Scientist: The target is a polyketide cyclase from Actinomycetes: MWTFEHSVETPAEPAAIWRLYTDVSRWPTWNNAVEQVRLNGPFTAGATGELTPTGQEPLPLRIADATENTGYVSETEIADTVTLRLVNTLTALPNGRTRITHRAELVGPAADHFGHSFGPALTAGIPRSVETLAALAERED

The starting antibody Fv, numbered sequentially along each chain, is: VH: QVQLVQSGAEVKKPGASVKVSCKASGYLAELLYMHWVRQAPGQGLEWIGEFNGVNGEINYNEKFKSKATMTVDTSTNTAYMELSSLRSEDTAVYYCASIKSIRDPRALRYWGQGTLVTVSS VL: DIQMTQSPSSLSASVGDRVTITCSASSSVDNVYWYQQKPGKAPKLLIYDTSNLASGVPSRFSGSGSGTDYTFTISSLQPEDIATYYCQQGDSYPFTFGQGTKVEIK

Predicted starting complex, target first:
């Protein structure tokens, strides 16, 4: 399984970051790989919708898990044989800070080849997007 | 939006090789299913092949299998097609094209501006 | 290989005319794709999956058909529609294009 992850510590509370996750219309403001997200209901486990990558057609999106102030798992179908799982977690730290971890996992029959060839390019923007998310949460905390 | 920008026109002698580049605007979908199409002067469109980045397959039109070599460099978002053993009948405009949707890679939505390759003695 | 045969190879029509181009496949295909190419320019996708307009394409363009017989229509020809039009199949490798239909204004 091909994976990549990046973590940032922030003084923002988990709830501030969680509000940014659940307002999917705001995802493009911190994630420049995303042009639009639409859900067919509330941000909860089992919700379905569409994610439009910047400059591309919409892809099927599913929220596989969502736990308030703790994190979520999303699944985006890149192809019939490759799914991108994003495992995004919030950890409260003893010093009152929050660790934000964004983890990409590629799954499916073609995931190993796809991850080897395109994984680094696909995930290159994650560190900056996590930092932008933290900065937005701090301004709104 | 999506842009495919190709390398400039080339003039080559018979027997030479040429490598045409196609730089994508930074969206990975453009590189996942990259197609090459040629058009000889006054003629129609002819499909050369498809680079399928999802499973690693390269699907050449058999007519071009010994002529064309397609590669992709994901670090520079650039696709390449090398044509070997050039002959005068290889004179054409060569286009790169990328798909409309990765769930339907048969629709060629985005096209480069074309690269004229002229092969003359 | 699946051969795509367009008819007519060229046509001349007046502004406002209905223009119809046909595309016949040598064996059954699920869908065809239609492209417009203006002189000196790259092809432009107009119709995908037989009948769906690509983003930004005027509604005067349409497509229909199934099996081996497909049709492309311009309901009211405009001066900017002067171009060569191509159909394409992608059901089997190699992808193949029709030979093109050149559309001119009288």
């Amino acid at each position: 399984m091909w994976t990549f992850e990046h973590s940032v510590e922030t003084p923002a509370e988990p709830a501030a970051i969680w509000r940014l996750y659940t307002d999917v219309s705001r995802w493009p403001t911190w994630n420049n790989a995303v042009e639009q997200v639409r859900l067919n209901g509330p941000f909860t486990a089992g919700a379905t919708g569409e994610l439009t990558p910047t400059g591309q057609e919409p892809l099927p999106l599913r929220i596989a898990d969502a736990t308030e102030n703790t994190g979520y798992v999303s699944e985006t179908e890149i192809a019939d044989t490759v799914t991108l799982r994003l495992v995004n977690t919030l950890t409260a730290l003893p010093n009152g800070r929050t660790r934000i971890t964004h983890r990409a996992e590629l799954v499916g029959p073609a995931a190993d080849h796809f991850g080897h060839s395109f994984g680094p390019a696909l995930t290159a923007g994650i560190p900056r997007s996590v930092e932008t998310l933290a900065a937005l949460a701090e301004r709104e905390d | 939006q999506v842009q495919l920008v190709q390398s400039g026109a080339e003039v080559k002698k018979p027997g030479a090789s040429v490598k045409v580049s196609c730089k994508a605007s930074g969206y990975l979908a453009e590189l996942l299913y990259m197609h090459w199409v040629r058009q000889a002067p006054g003629q129609g469109l002819e499909w050369i092949g498809e680079f399928n980045g999802v499973n690693g397959e390269i699907n050449y039109n058999e007519k071009f299998k010994s002529k064309a070599t397609m590669t992709v460099d994901t670090s520079t978002n650039t696709a390449y097609m090398e044509l070997s053993s050039l002959r005068s009948e290889d004179t054409a405009v060569y286009y790169c094209a990328s798909i409309k949707s990765i769930r339907d890679p048969r629709a060629l939505r985005y096209w480069g501006q074309g690269t004229l390759v002229t092969v003359s003695s | 290989d699946i051969q795509m045969t367009q008819s007519p190879s060229s046509l001349s029509a007046s502004v406002g005319d209905r223009v119809t181009i046909t595309c016949s496949a040598s064996s059954s295909v699920d869908n065809v794709y239609w492209y417009q190419q203006k002189p000196g320019k790259a092809p432009k996708l107009l119709i995908y999956d037989t009948s769906n307009l690509a983003s930004g394409v005027p509604s005067r363009f349409s497509g229909s058909g199934s099996g081996t017989d497909y049709t492309f229509t311009i309901s009211s020809l405009q001066p900017e529609d002067i171009a060569t039009y191509y159909c394409q199949q992608g059901d089997s490798y190699p992808f193949t294009f029709g030979q093109g239909t050149k559309v001119e204004i009288k």

Colleague: Every structure and binding outcome here is computed, and none is measured.

Scientist: Heavy Val54 rests against target Ala79, and heavy Ile102 against target Leu59 and Ile78. Which way does V54A/I102V shift affinity?

Colleague: Downward, by prediction, so the starting design remains the current lead. The candidate has no reliable placement. Both substitutions remove carbon, possibly loosening hydrophobic contacts.

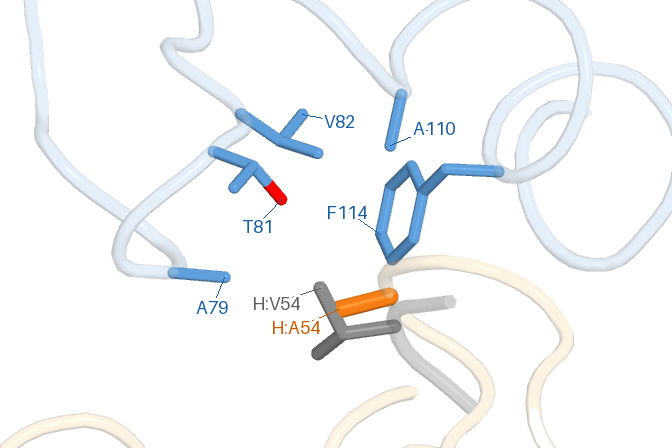
Heavy V54A near target Ala79 and Phe114, with the old side chain gray, the new orange and target residues blue. These views use one predicted model apiece and draw its polar contacts as dashes; the text goes by what most predictions agree on, which may be fewer bonds.

Scientist: Heavy Leu32 contacts target Phe114 and Phe118. If I pair heavy L32F with I102V, does binding go down?

Colleague: No, predicted binding goes up, and this becomes the current lead. Phe32 keeps both aromatic partners, Val102 keeps target Ile78 but loses Leu59, and heavy Val54 gains target Phe114. A larger ring may suit that aromatic patch, though neither substitution is isolated.

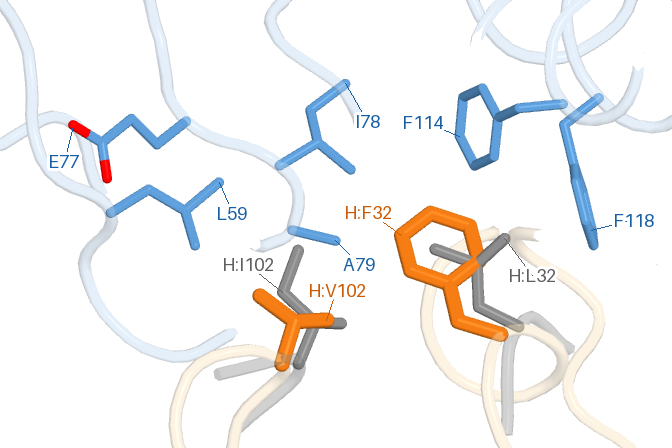
Heavy L32F/I102V with target Ile78, Phe114 and Phe118.

Scientist: Heavy Leu28 lies against target Phe118, Ala121 and Leu122. Heavy Arg103 contacts target Pro60 and salt-bridges Glu77. Might L28E/R103K bind more poorly?

Colleague: Yes, much poorer binding is expected, with no dependable docking. Glutamate brings charge to a hydrophobic patch, while lysine stays positive but may miss arginine's contacts.

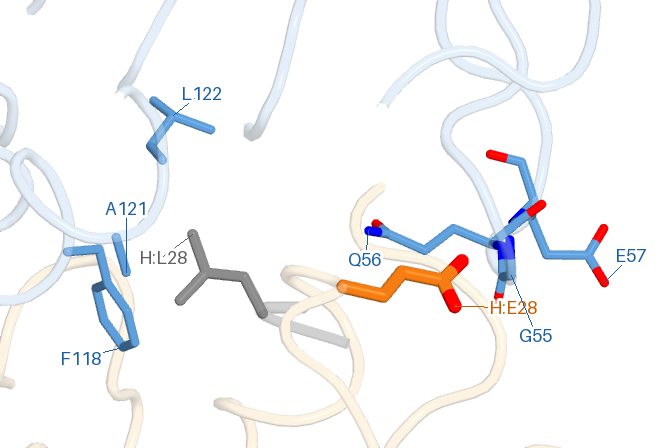
Heavy L28E, laid onto the earlier design's pose, near target Phe118, Ala121 and Leu122.

Scientist: Heavy Gly53 grazes target His113 and Phe118, and heavy Ser101 contacts target Glu57. Is G53L/S101D a better binder than the current lead?

Colleague: No, it is predicted to be far poorer, and its position is uncertain. Leucine may not fit where glycine sits, and aspartate could repel target Glu57.

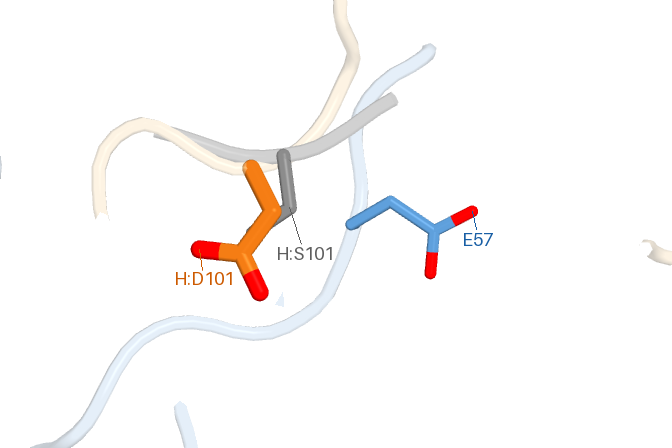
Heavy S101D, laid onto the earlier design's pose, beside target Glu57.

Scientist: Heavy Tyr27 covers target Thr54 and Gly55, and heavy Leu28 meets the Phe118 patch. Which direction does Y27E/L28V take affinity?

Colleague: Downward; affinity likely drops. Val28 keeps leucine's partners, but Glu27 only brushes target Thr54 and Gln56. Losing the ring's broad surface is a plausible cause.

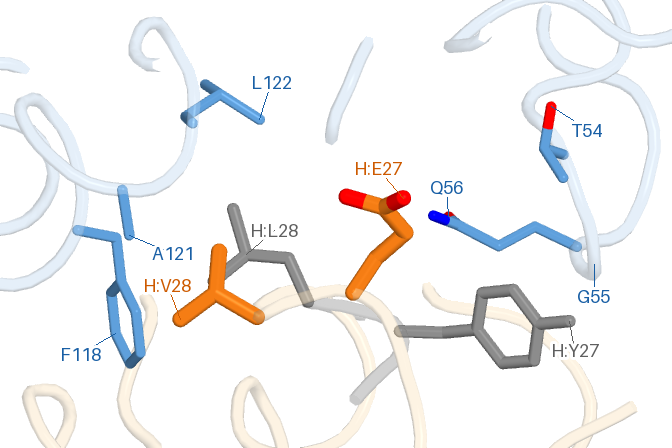
Heavy Y27E/L28V with target Thr54, Gly55, Phe118 and Leu122.

Scientist: Heavy Tyr110 skims target Glu57, as heavy Gly53 does His113 and Phe118. If I introduce G53L/Y110T, does binding go down?

Colleague: Yes, predicted binding drops steeply, without a trustworthy pose. Both candidates carrying G53L fare badly, suggesting crowding, although each has another substitution.

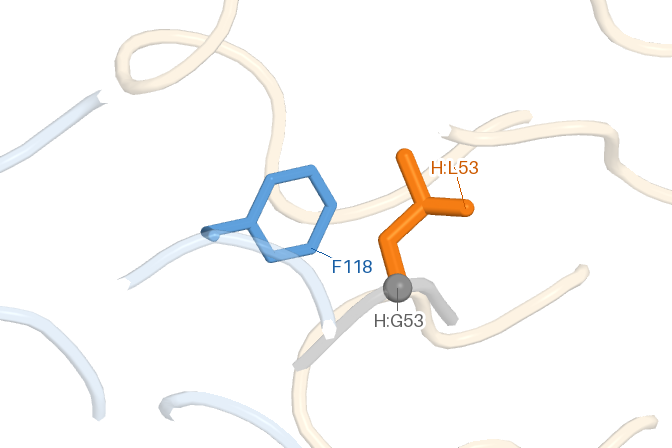
Heavy G53L beside target Phe118.

Scientist: Heavy Leu28 and Phe32 share target Phe118, and Phe32 also meets Phe114. Might L28I/F32L bind more poorly?

Colleague: Yes, far weaker binding is expected, and no clear arrangement emerges. Both replacements are hydrophobic, so shape probably matters: isoleucine branches nearer the backbone, and reverting to Leu32 removes the ring.

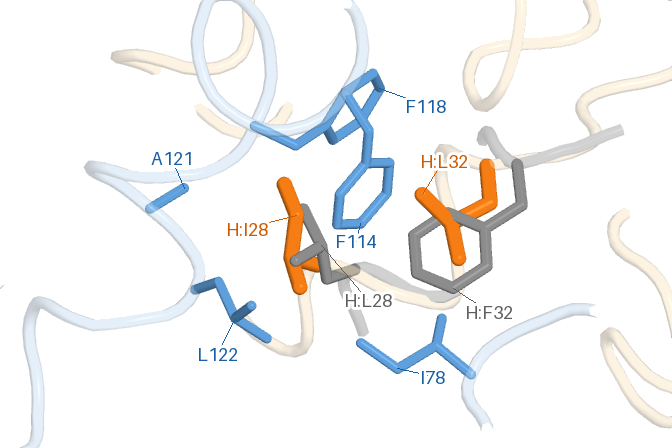
Heavy L28I/F32L with target Phe114, Phe118 and Leu122.

Scientist: Heavy Tyr33 lightly touches target Ala79, and heavy Gly53 sits by target His113. Does Y33E/G53S beat the current lead?

Colleague: No, it is modelled as a much poorer binder, with no settled pose. Even serine may crowd position 53 or disfavor glycine's backbone shape, and Glu33 adds negative charge near target Asp80.

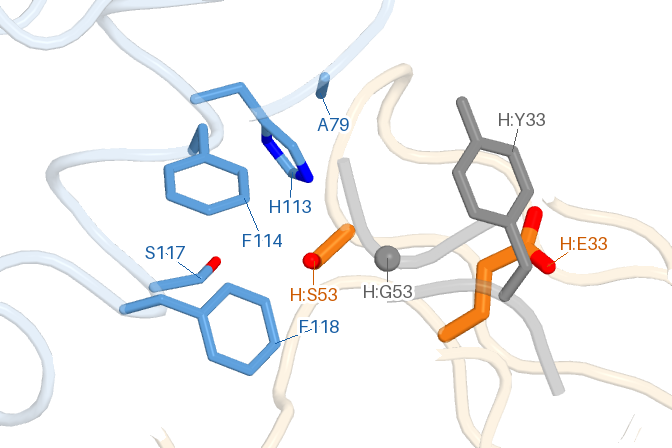
Heavy Y33E/G53S with target Ala79, His113 and Phe118.

Scientist: Heavy Ala29 contacts target Gln56, beside heavy Leu28 on the hydrophobic patch. Predict the shift for L28I/A29L.

Colleague: Sharply downward, by prediction, and the placement is unreliable. Isoleucine may again fit poorly, or Leu29 may be too bulky.

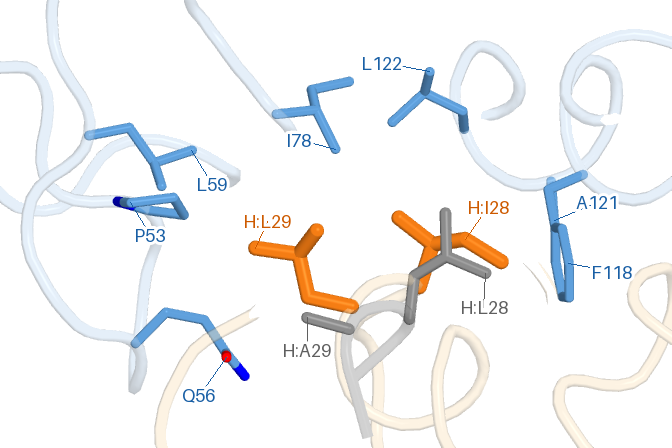
Heavy L28I/A29L with target Gln56, Phe118 and Leu122.

Scientist: Heavy Glu30 has no consistent partner, and heavy Asn55 grazes target Ala110 and His113. With E30I/N55L, does binding go down?

Colleague: Yes, it is predicted to drop. Ile30 still has no regular contact, Leu55 meets target Thr81, and heavy Arg103 gains target Leu59. These contacts don't explain the decline.

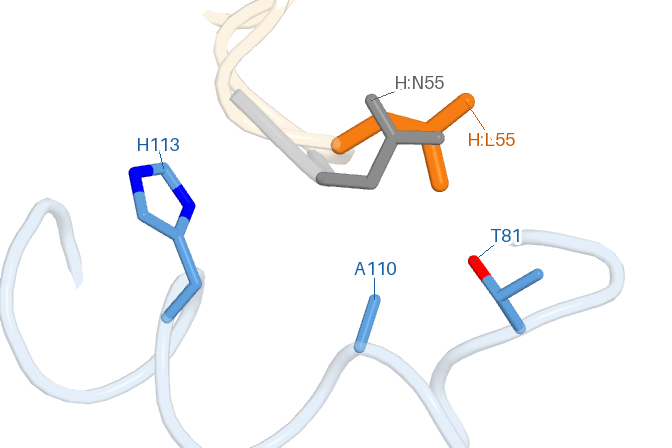
Heavy N55L with target Thr81, Ala110 and His113.

Scientist: Heavy Lys100 salt-bridges target Glu57, while heavy Leu28 spans target Phe118, Ala121 and Leu122. Might L28T/K100D bind more poorly?

Colleague: Yes, poorer binding is expected. Thr28 keeps only Phe118, and Asp100 puts a like charge near Glu57. Heavy Ala29 and Ser101 also lose their hold on target Gln56 and Glu57. Repulsion and reduced hydrophobic coverage probably both contribute.

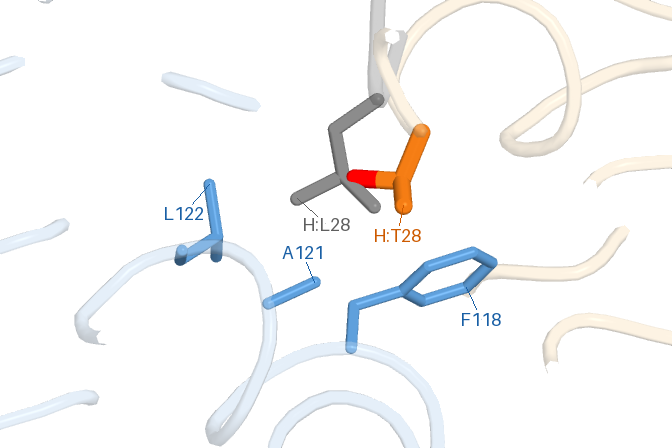
Heavy L28T with target Phe118, Ala121 and Leu122.

Scientist: Heavy Tyr33 and Asn55 make only glancing contacts, with target Ala79 and with Ala110 and His113, respectively. Is Y33R/N55G better than the current lead?

Colleague: No, it is predicted to be far poorer, with no convincing docking. Such light contacts explain little. Candidates with either charge at 33 suffer, so perhaps the ring itself matters.

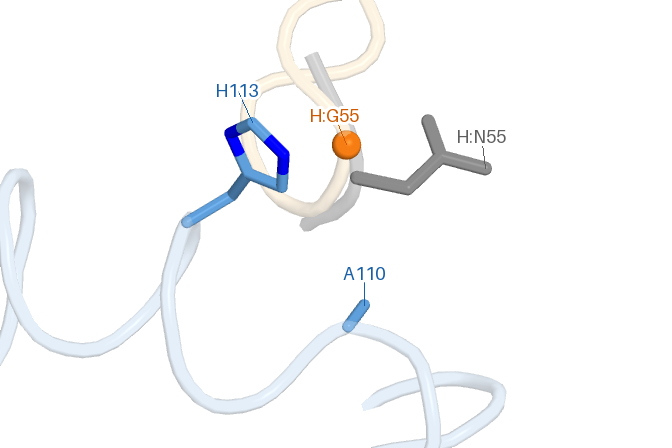
Heavy N55G near target Ala110 and His113.

Scientist: Heavy Leu31 leans on target Phe118, and heavy Val54 on target Ala79 and Phe114. Which way does L31A/V54S move affinity?

Colleague: Downward; affinity likely falls a long way, and the pose is unresolved. Both substitutions strip hydrophobic surface from around the target's phenylalanines. The earlier V54A candidate also suggests that valine's bulk helps.

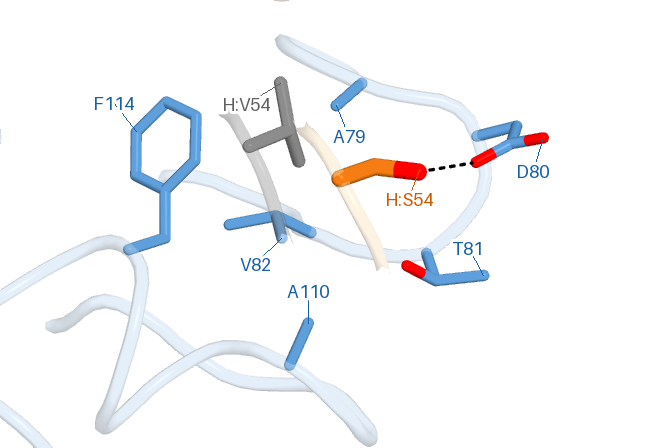
Heavy V54S near target Ala79, Val82 and Phe114.

Scientist: Neither heavy Ile99 nor Pro105 touches the target consistently. If I introduce I99R/P105K, does binding go down?

Colleague: No, predicted binding rises greatly, making this the current lead. Arg99 salt-bridges target Asp80, which Lys105 just brushes. Heavy Tyr33 now hydrogen-bonds to Asp80's backbone, heavy Phe32 gains target Ala79, and heavy Tyr27 gains target Gln56. Heavy Ala29 and Ser101 loosen from target Gln56 and Glu57. Positive charge probably suits this acidic region, though the credit cannot be divided.

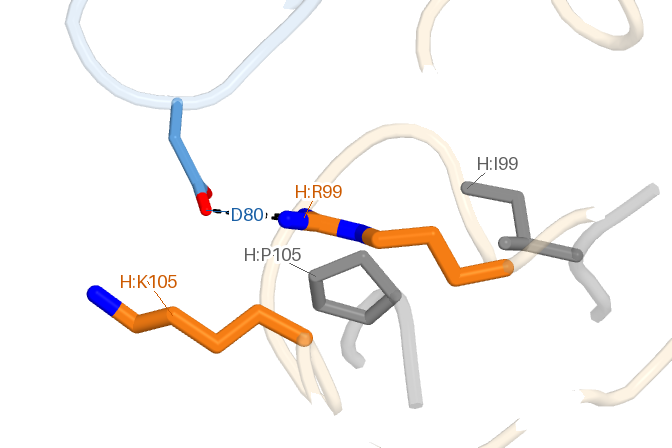
Heavy I99R/P105K with target Asp80.

Scientist: Heavy Ala29 now only grazes target Gln56, and heavy Val102 nestles against target Glu77, Ile78 and Ala79. Might A29V/V102N bind more poorly?

Colleague: Yes, much poorer binding is expected, without a credible pose. Asparagine is polar where valine or isoleucine met target Ile78, and valine, like leucine, may crowd position 29.

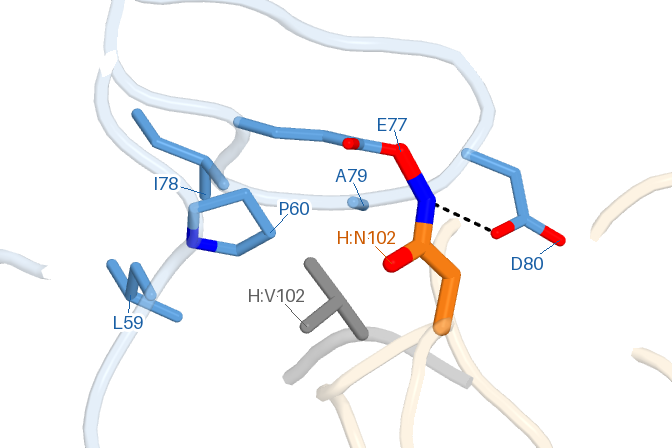
Heavy V102N with target Glu77, Ile78 and Ala79.

Scientist: Heavy Ser101 hydrogen-bonds to target Ile78's backbone and pairs backbone to backbone with Asp80. Heavy Leu28 still covers its patch. Is L28T/S101T better than the current lead?

Colleague: No, it is predicted to be poorer. Thr28 again keeps only target Phe118. Thr101 retains the Ile78 bond but loses the Asp80 one, while heavy Tyr33 gains contact with target Ala79 and Asp80. The losses apparently outweigh the gains.

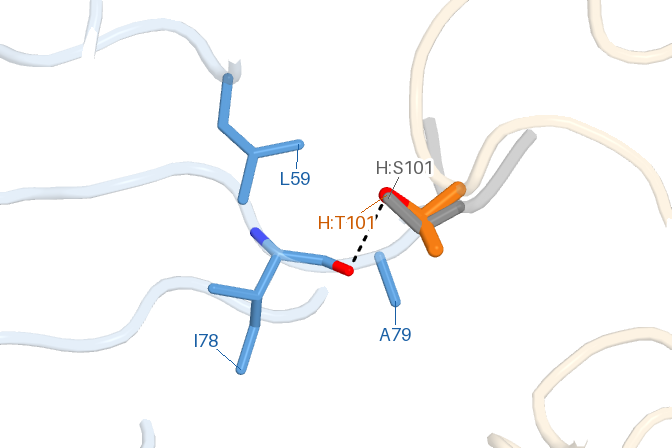
Heavy S101T with target Leu59, Ile78 and Ala79.

Scientist: Which design is best overall?

Colleague: Heavy L32F/I99R/I102V/P105K, with the light chain unchanged. It is predicted to bind far better than the start, with moderate confidence in its interface: VH: QVQLVQSGAEVKKPGASVKVSCKASGYLAELFYMHWVRQAPGQGLEWIGEFNGVNGEINYNEKFKSKATMTVDTSTNTAYMELSSLRSEDTAVYYCASRKSVRDKRALRYWGQGTLVTVSS VL: DIQMTQSPSSLSASVGDRVTITCSASSSVDNVYWYQQKPGKAPKLLIYDTSNLASGVPSRFSGSGSGTDYTFTISSLQPEDIATYYCQQGDSYPFTFGQGTKVEIK

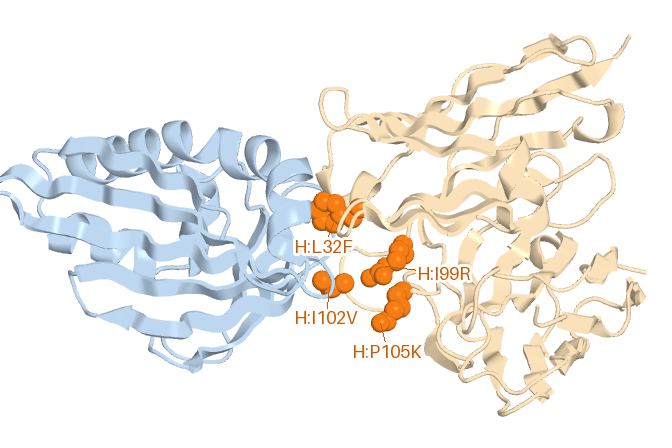
The final complex, with the target pale blue, the binder pale orange and side chains that differ from the start as orange spheres.

Scientist: What does this target want from a binder?

Colleague: The predictions favor hydrophobic heavy-chain residues against the target's helical patch of Phe114, Phe118, Ala121 and Leu122: Leu28, Leu31, Phe32 and Val54. Heavy Tyr27 covers the target loop at Thr54 to Gln56, and heavy Val102 rests on target Ile78.

They also favor positive partners for the target's acids: heavy Arg99 for Asp80 and Lys100 for Glu57. Heavy Tyr33, Ser101 and framework Thr74 hydrogen-bond to the target's backbone.

They disfavor enlarging heavy Ala29 or Gly53, replacing Leu28, shrinking Leu31 or Val54, making Val102 polar, and placing acids near target Glu57 or Asp80. Because the substitutions come in pairs, each single-position preference remains an inference.